Target, the cyanobacterial heterocyst frequency control protein PatD: MLPDLYYQCYQKLSELLKGIQQAATAPEVNPPRLRQNVLAAQQYFQQQIASLDSQDIDPAVESRVRSLQTEISKQFNLLIMDVTFLQAARQPQTLQTRQQQITQRLQTLLSYCEAILSLDKVDKGDKGDKGD

Starting nanobody: QVQLQESGGGLVQAGGSLRLSCAASGSVSRIKLMGWYRQAPGKEREFVAGITKNDFTLYADSVKGRFTISRDNDTVYLQMNSLKPEDTAVYYCAASLRSSSFRASYMAYWGQGTQVTVSS

This is the structural model for those sequences.
């Protein structure tokens, strides 16, 4: 299904997103640092995942992978807007609403990563490839 | 075609450091990733560390935090710190024309190997 380097890259993206989610729900949220972390995760996705060769992707799942990548890219753009609005918020109820929106968007991004990570690998690596 | 030449191996005391180099020559523009592999006597060759053309790096769990892979043009380096006797092996450089996997079966070109020996 997917080459194993794709799985490695998406596992790293999931770790970055979980770190951002932990920071976004912490009692002492730091909006400028949160925004920097979101930008770094978006840059990681664009540089390391979206640029991977697609020629080794199983044609049976290629359309689903491309659709999920498009949705991830869209959600990153929206997440950057969310943390920018958090940084500008002044009222406690507005702050809480922005944090809830950020948390929901991060959960959506994590669900897309899980959908990718649930696909079978193209090369399972548990037979004939042990020792790699 | 592509030729890979390793250098920098040798004998070192446990806790010491070595830096391996792998120079690629020939048709190098088609290389998508390079990696280091090692084989100890009586064991199968295993992945150590790899680097893609976009500088994504991956490490085997047994070397994380001790080894660092880096790239300068067509030369790839492996900085090996805090060496242990179990790191003793012949270290091989390899290159792939595909960006999908660091598995040894995906490597199109292999170097001749350089011996690393770590004494206690």
């Amino acid at each position: 299904m997917l080459p194993d380097l794709y799985y490695q890259c998406y596992q790293k993206l999931s770790e970055l997103l979980k770190g951002i989610q932990q920071a976004a729900t912490a009692p002492e949220v730091n909006p400028p640092r949160l925004r920097q972390n979101v930008l770094a995760a978006q840059q990681y996705f664009q540089q390391q995942i979206a640029s991977l060769d697609s020629q080794d992707i199983d044609p049976a799942v290629e359309s689903r992978v491309r659709s999920l990548q498009t949705e991830i890219s869209k959600q990153f753009n929206l997440l950057i807007m969310d943390v920018t609005f958090l940084q500008a918020a002044r009222q406690p109820q507005t702050l809480q609403t922005r944090q809830q929106q950020i948390t929901q968007r991060l959960q959506t991004l994590l669900s897309y990563c899980e959908a990718i990570l649930s696909l079978d690998k193209v090369d399972k690596g548990d037979k004939g490839d042990k020792g790699d | 075609q592509v030729q890979l030449q390793e250098s920098g191996g040798g004998l070192v005391q446990a806790g010491g450091s070595l830096r391996l180099s792998c120079a690629a020559s020939g048709s190098v523009s088609r290389i998508k990733l390079m990696g280091w592999y090692r084989q100890a006597p009586g064991k199968e060759r295993e992945f150590v560390a790899g680097i893609t053309k976009n500088d994504f790096t991956l490490y085997a769990d047994s070397v994380k935090g001790r080894f660092t892979i880096s790239r300068d043009n067509d030369t790839v380096y492996l900085q090996m710190n805090s060496l242990k006797p179990e790191d003793t092996a012949v270290y091989y450089c390899a290159a792939s024309l595909r960006s999908s996997s660091f598995r040894a079966s995906y490597m199109a070109y292999w170097g001749q190997g350089t011996q690393v020996t770590v004494s206690s």

The site comprised two stretches of PatD, P3 to K12 and Y44 to I57, each part helix and part loop. Numbering ran sequentially along each chain, with no antibody scheme. All structures and binding effects here were computed, and none was measured.

In the starting binder, the first baseline, CDR2 set F56 against target L5, C9, Y44 and Q48. CDR3 serines 99 to 101 hydrogen-bonded to target aspartates, while binder K32 and R103 formed salt bridges with target D53 and D4, respectively.

Step 1 looked at S101A/Y106F, and the prediction was reduced binding. Alanine removed the hydroxyl with which S101 could bond to target D4, while Y106 had made no stable contact. The variant could not be placed reliably, so the cause stayed uncertain.

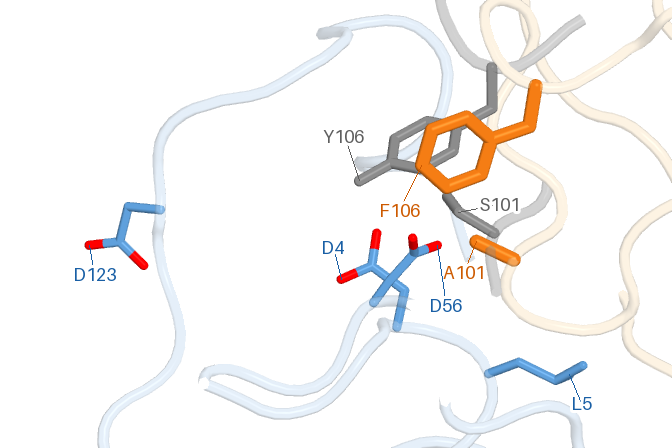
S101A/Y106F, with old side chains in gray, new ones in orange, and target D4, L5, D56 and D123 in blue. Throughout, dashed lines are the polar contacts of just the one model drawn; a bond that most other predictions lack is treated as absent in the text.

In step 2, predicted binding strength for R103Y/S105E was lower than for the baseline. R103 had paired with target D4, and S105 had grazed target D132. No dependable pose emerged, but a more negative loop plausibly suited these acidic neighbours poorly.

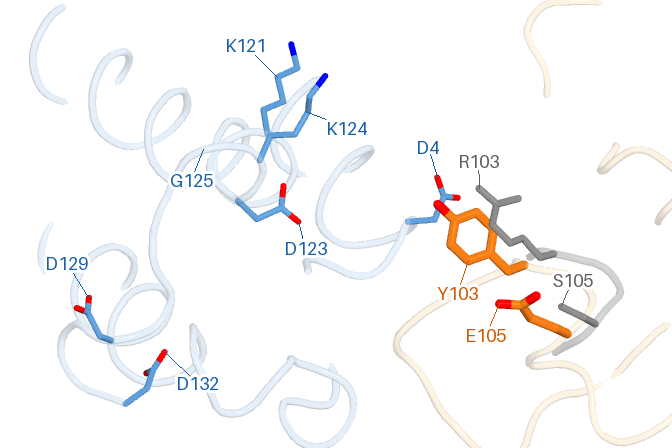
R103Y/S105E with target D4, D129 and D132.

Introduced in step 3, F56L/S99G/Y106K impaired modelled binding. It removed both the ring lying against target L5 and Y44 and the serine hydroxyl near target D53. The binding mode was unresolved, and no substitution could be blamed alone.

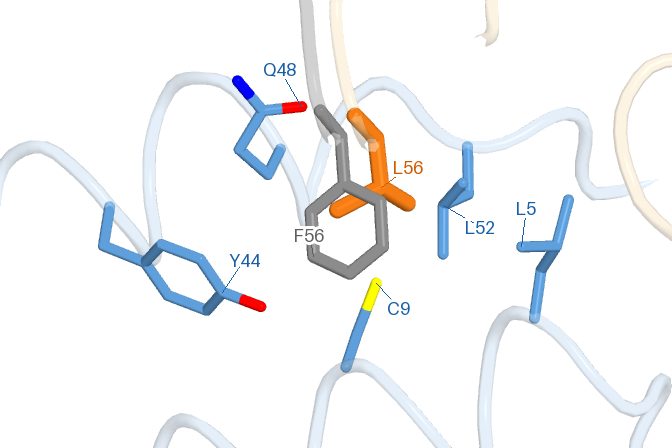
F56L with target L5, C9, Y44 and Q48.

With S100N/S101H in step 4, predicted engagement of the target waned. The serines had hydrogen-bonded to target D56, D4 and the L5 backbone. Larger side chains may have disturbed that arrangement, though no trustworthy structure showed it.

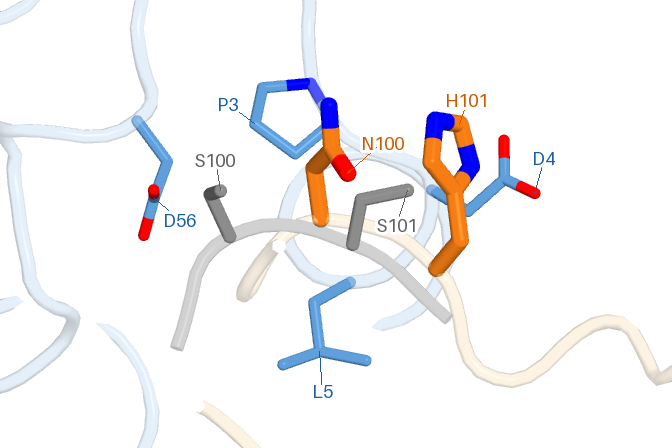
S100N/S101H with target P3, D4, L5 and D56.

The step 5 binder, bearing L33D/S99T, was predicted to engage less tightly than the baseline. Its placement was uncertain. A charge beside target L5, which L33 had brushed, could have been costly, as could a branched side chain where S99 had bonded to target D53.

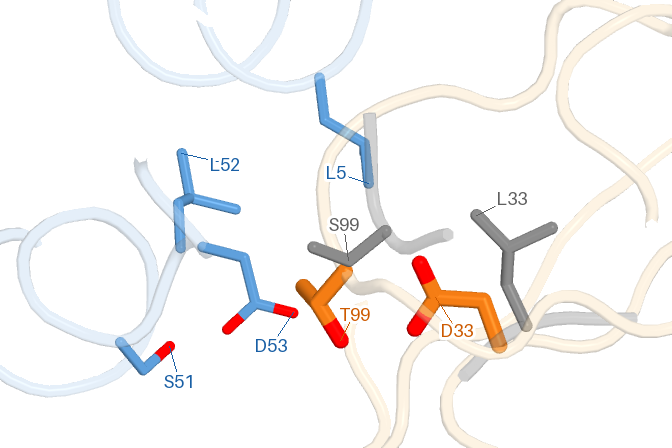
L33D/S99T with target L5, S51, L52 and D53.

Step 6 examined S105R, and computed binding fell. S105 had only skimmed target D132, and the variant had no reliable pose. The contacts did not explain the loss.

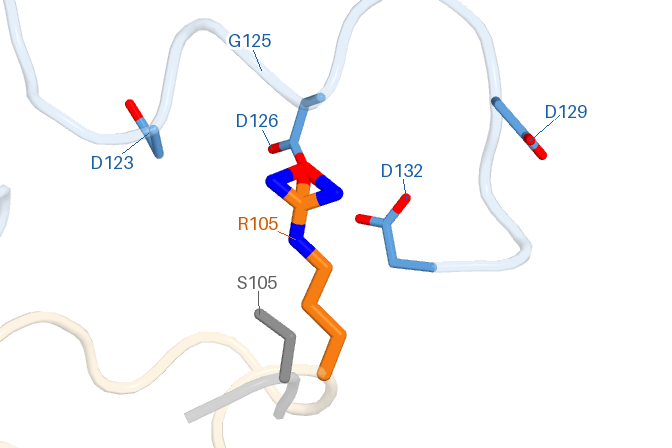
S105R with target D123, D126, D129 and D132.

In step 7, predicted binding strength for S99N was far higher than for the baseline. Serine had bonded only to target D53. Asparagine hydrogen-bonded to the backbone of target S51, rested against L52 and paired backbone to backbone with D53. This broader hold apparently outweighed the loss of the salt bridges from binder K32 and R103. S99N was carried forward.

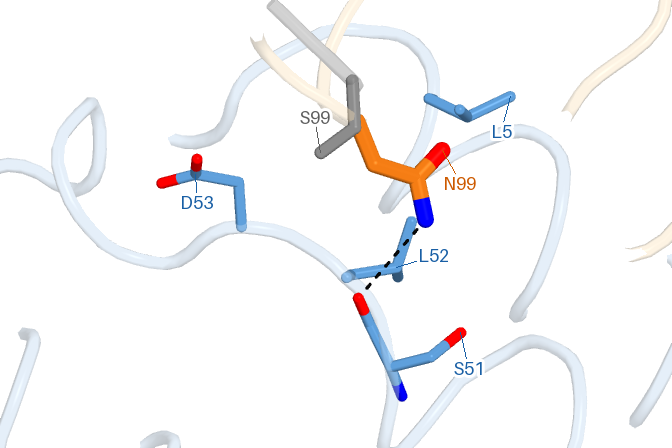
S99N with target L5, S51, L52 and D53.

Introduced in step 8, R103K had essentially no effect on modelled binding. Arginine had by now been contacting D129 and D132 in the target's tail, whereas lysine just reached target D4. Binder A104 also lost its bond to target D132, suggesting that the tail contacts counted for little. The baseline kept R103.

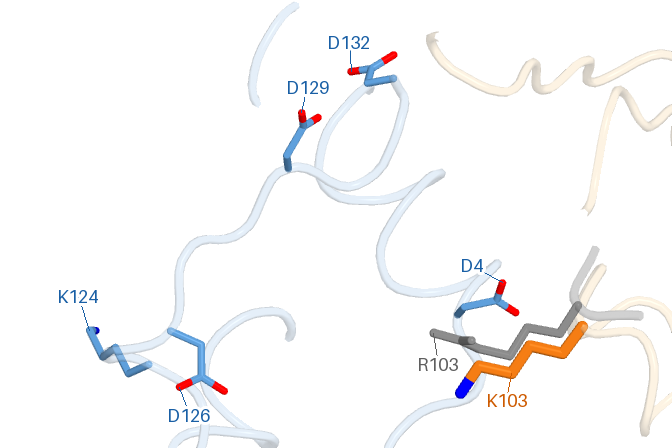
R103K with target D4, D129 and D132.

With F102Y/A104G in step 9, computed engagement weakened. The ring at 102 moved from target L5 to D4, gaining a backbone hydrogen bond there, while G104 lost the bond to target D132. Poorer cover of the leucine or a more flexible loop may have been responsible.

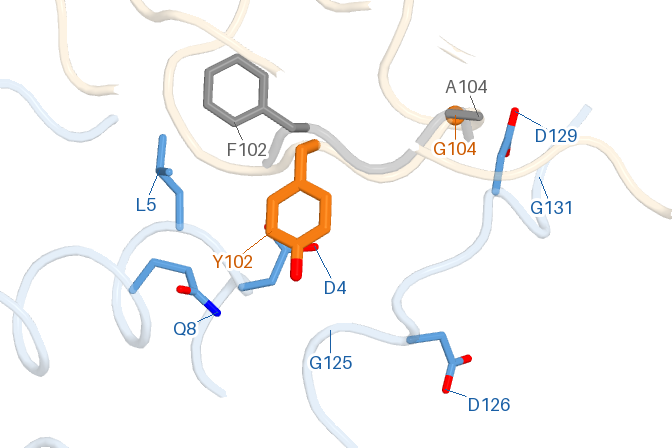
F102Y/A104G with target D4, L5 and G131.

The step 10 binder, bearing F102Y/R103Y, was expected to bind less tightly than the baseline. Y102 stayed against target L5, and Y103 lay along target D4, K124, G131 and D132, although binder A104 lost its tail bond. These contacts gave no clear explanation. F102Y was shared with step 9 but was never tested alone.

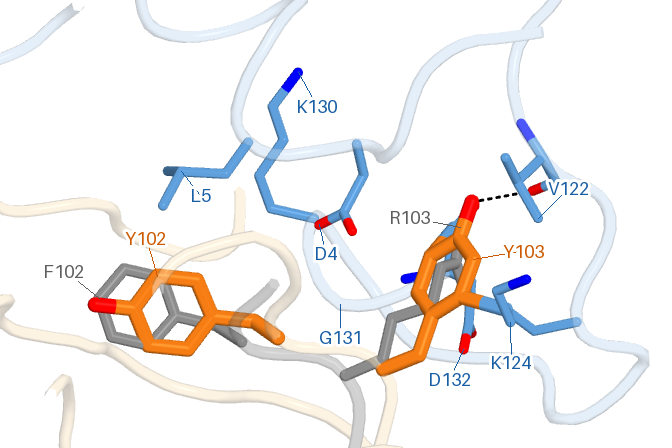
F102Y/R103Y with target D4, L5, K124 and D132.

Step 11 looked at N54F/S100Y, and the prediction was enhanced binding. F54 gave up hydrogen bonds to target Q47, Q48 and S51 to lie against Q47. Y100 gave up bonds to target L5 and D56 and spread over P3, D53 and D56. Binder T52 also gained a hydrogen bond to target Q48. The rings probably buried enough surface to repay the lost bonds, though their shares could not be separated. Both entered the baseline.

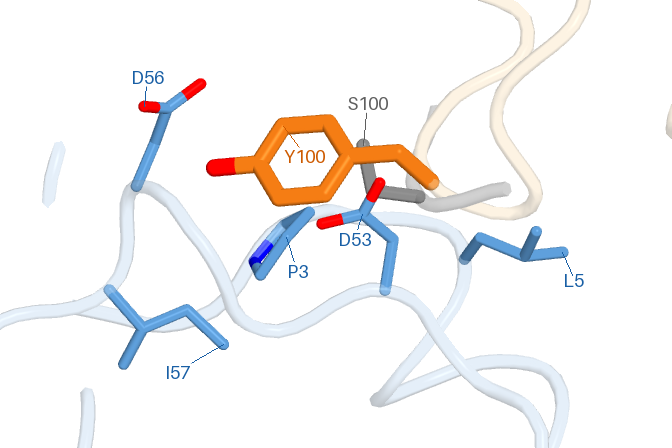
S100Y with target P3, D53 and D56.

In step 12, modelled binding strength for V28T/L58S/S105E exceeded that of the baseline. L58 had leaned on target Q8, and serine hydrogen-bonded to it instead, a natural match for an amide. Neither T28 nor E105 held a steady contact. S58 therefore offered the most visible explanation, without being isolated, and all three were kept.

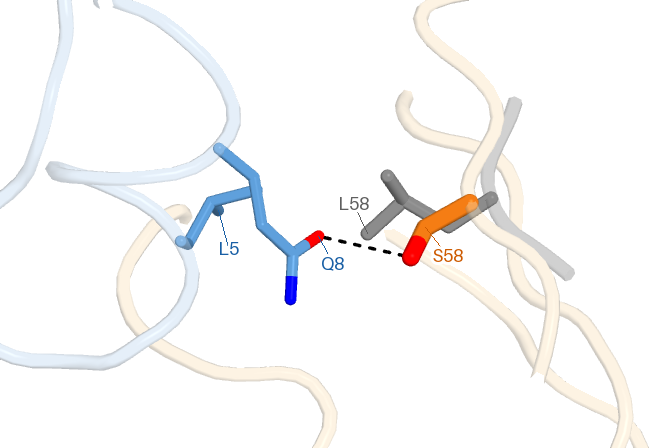
L58S with target L5 and Q8.

Introduced in step 13, L33M/F56L/Y100T severely impaired predicted binding. L56 retained target L5, C9 and Q48 but lost Q8, K12 and Y44. T100 made only glancing contacts, and M33, like leucine before it, hardly reached target L5. Binder S58 lost its bond to target Q8, and binder R98 its salt bridge to target D56. Removing both rings likely loosened the whole fit.

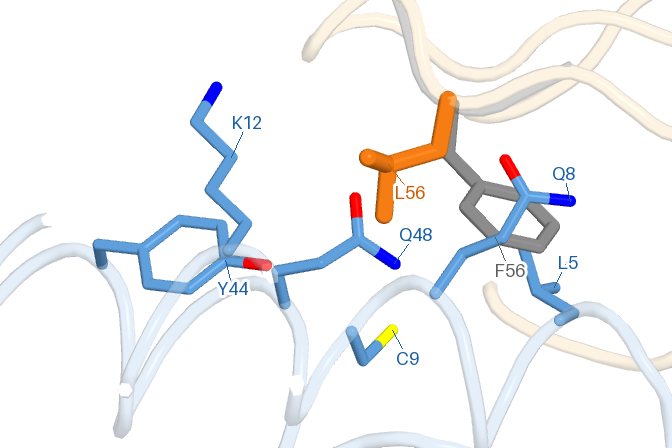
F56L with target L5, Q8, K12 and Y44, the old binder overlaid on the new pose.

With S58R/N99I in step 14, computed engagement dropped sharply, and no credible pose remained. S58 had bonded to target Q8, and N99 to target Q48, S51 and D53. A bulky arginine or a β-branched isoleucine may not have fitted these spaces.

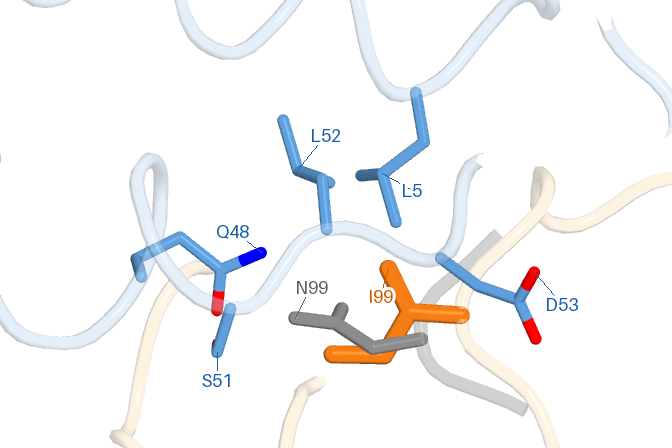
N99I overlaid on the earlier design's pose, with target Q48, S51, L52 and D53.

The step 15 binder, bearing T52V/N99S, was predicted to engage far less tightly than the baseline. Valine lacked the hydroxyl that had bonded to target Q48, and serine reversed step 7. The reversal probably contributed, although the complex could not be modelled with confidence.

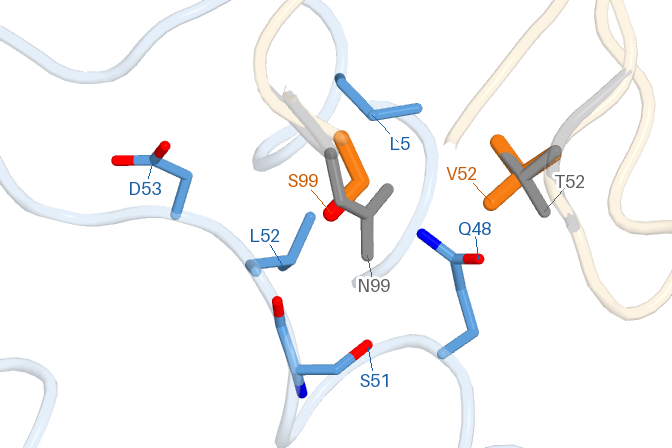
T52V/N99S overlaid on the earlier design's pose, with target Q48, S51 and D53.

Step 16 examined S58N/R98F/N99S, and predicted binding was greatly reduced. Besides removing N99 and altering the partner of target Q8, it eliminated the charge with which R98 had bridged to target D53 and D56. With no settled pose, these remained possible causes only.

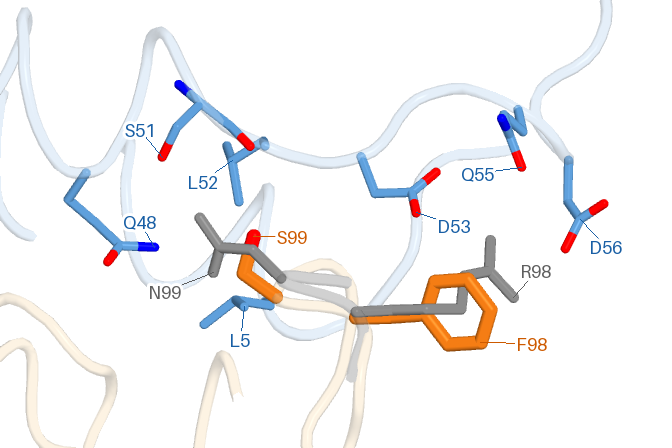
R98F/N99S overlaid on the earlier design's pose, with target S51, D53 and D56.

In step 17, computed binding strength for N99M was about level with the baseline. Methionine lost the hydrogen bonds to target Q48 and S51, but nestled against L5, S51 and L52 and kept the backbone pairing with D53. Nonpolar contact apparently made up for the polar bonds. N99 was retained.

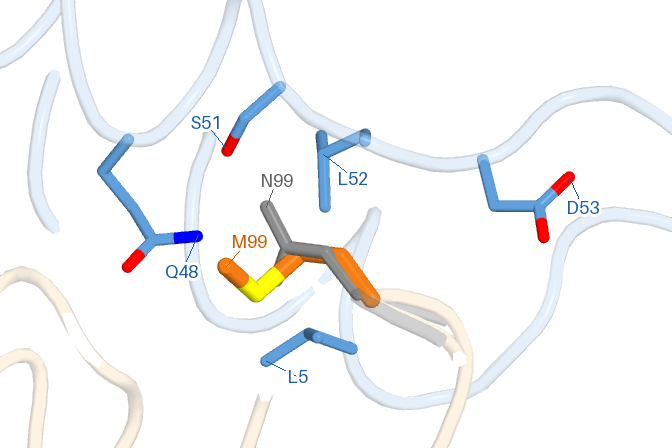
N99M with target L5, Q48, S51, L52 and D53.

The best design came from step 12 and carried V28T/N54F/L58S/S99N/S100Y/S105E. It was predicted to bind far better than the start, through a confidently modelled interface.

Final nanobody: QVQLQESGGGLVQAGGSLRLSCAASGSTSRIKLMGWYRQAPGKEREFVAGITKFDFTSYADSVKGRFTISRDNDTVYLQMNSLKPEDTAVYYCAASLRNYSFRAEYMAYWGQGTQVTVSS

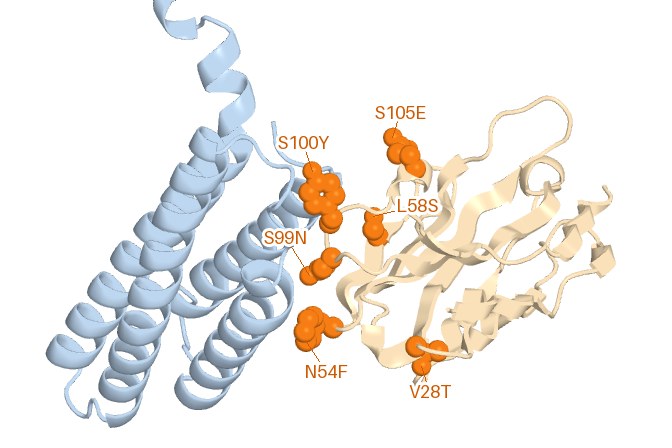
The final complex, with PatD in pale blue, the binder in pale orange and the substituted side chains as orange spheres.

Overall, the predictions favored aromatic cover supported by well-placed polar groups. In CDR2, this meant F56 spanning the target's helices from L5 and K12 to Y44 and Q48, F54 against target Q47 and Q48, and small hydroxyl side chains at 52 and 58 for target Q48 and Q8. In CDR3, it meant a positive R98 beside target D53 and D56, Y100 over those aspartates and P3, S101 bonding to target D4, and F102 on target L5. Most of these preferences rested on combined substitutions.

The clearest evidence concerned binder position 99, where asparagine or methionine, both longer than serine and unbranched at the β-carbon, reached target S51 and L52 while the backbone paired with D53. The predictions disfavored variants that put a small or β-branched residue there, shrank the rings at 56 and 100, or carried tyrosine at 102. Neither added positive charge at 105 nor more contact with the target's tail brought a predicted gain.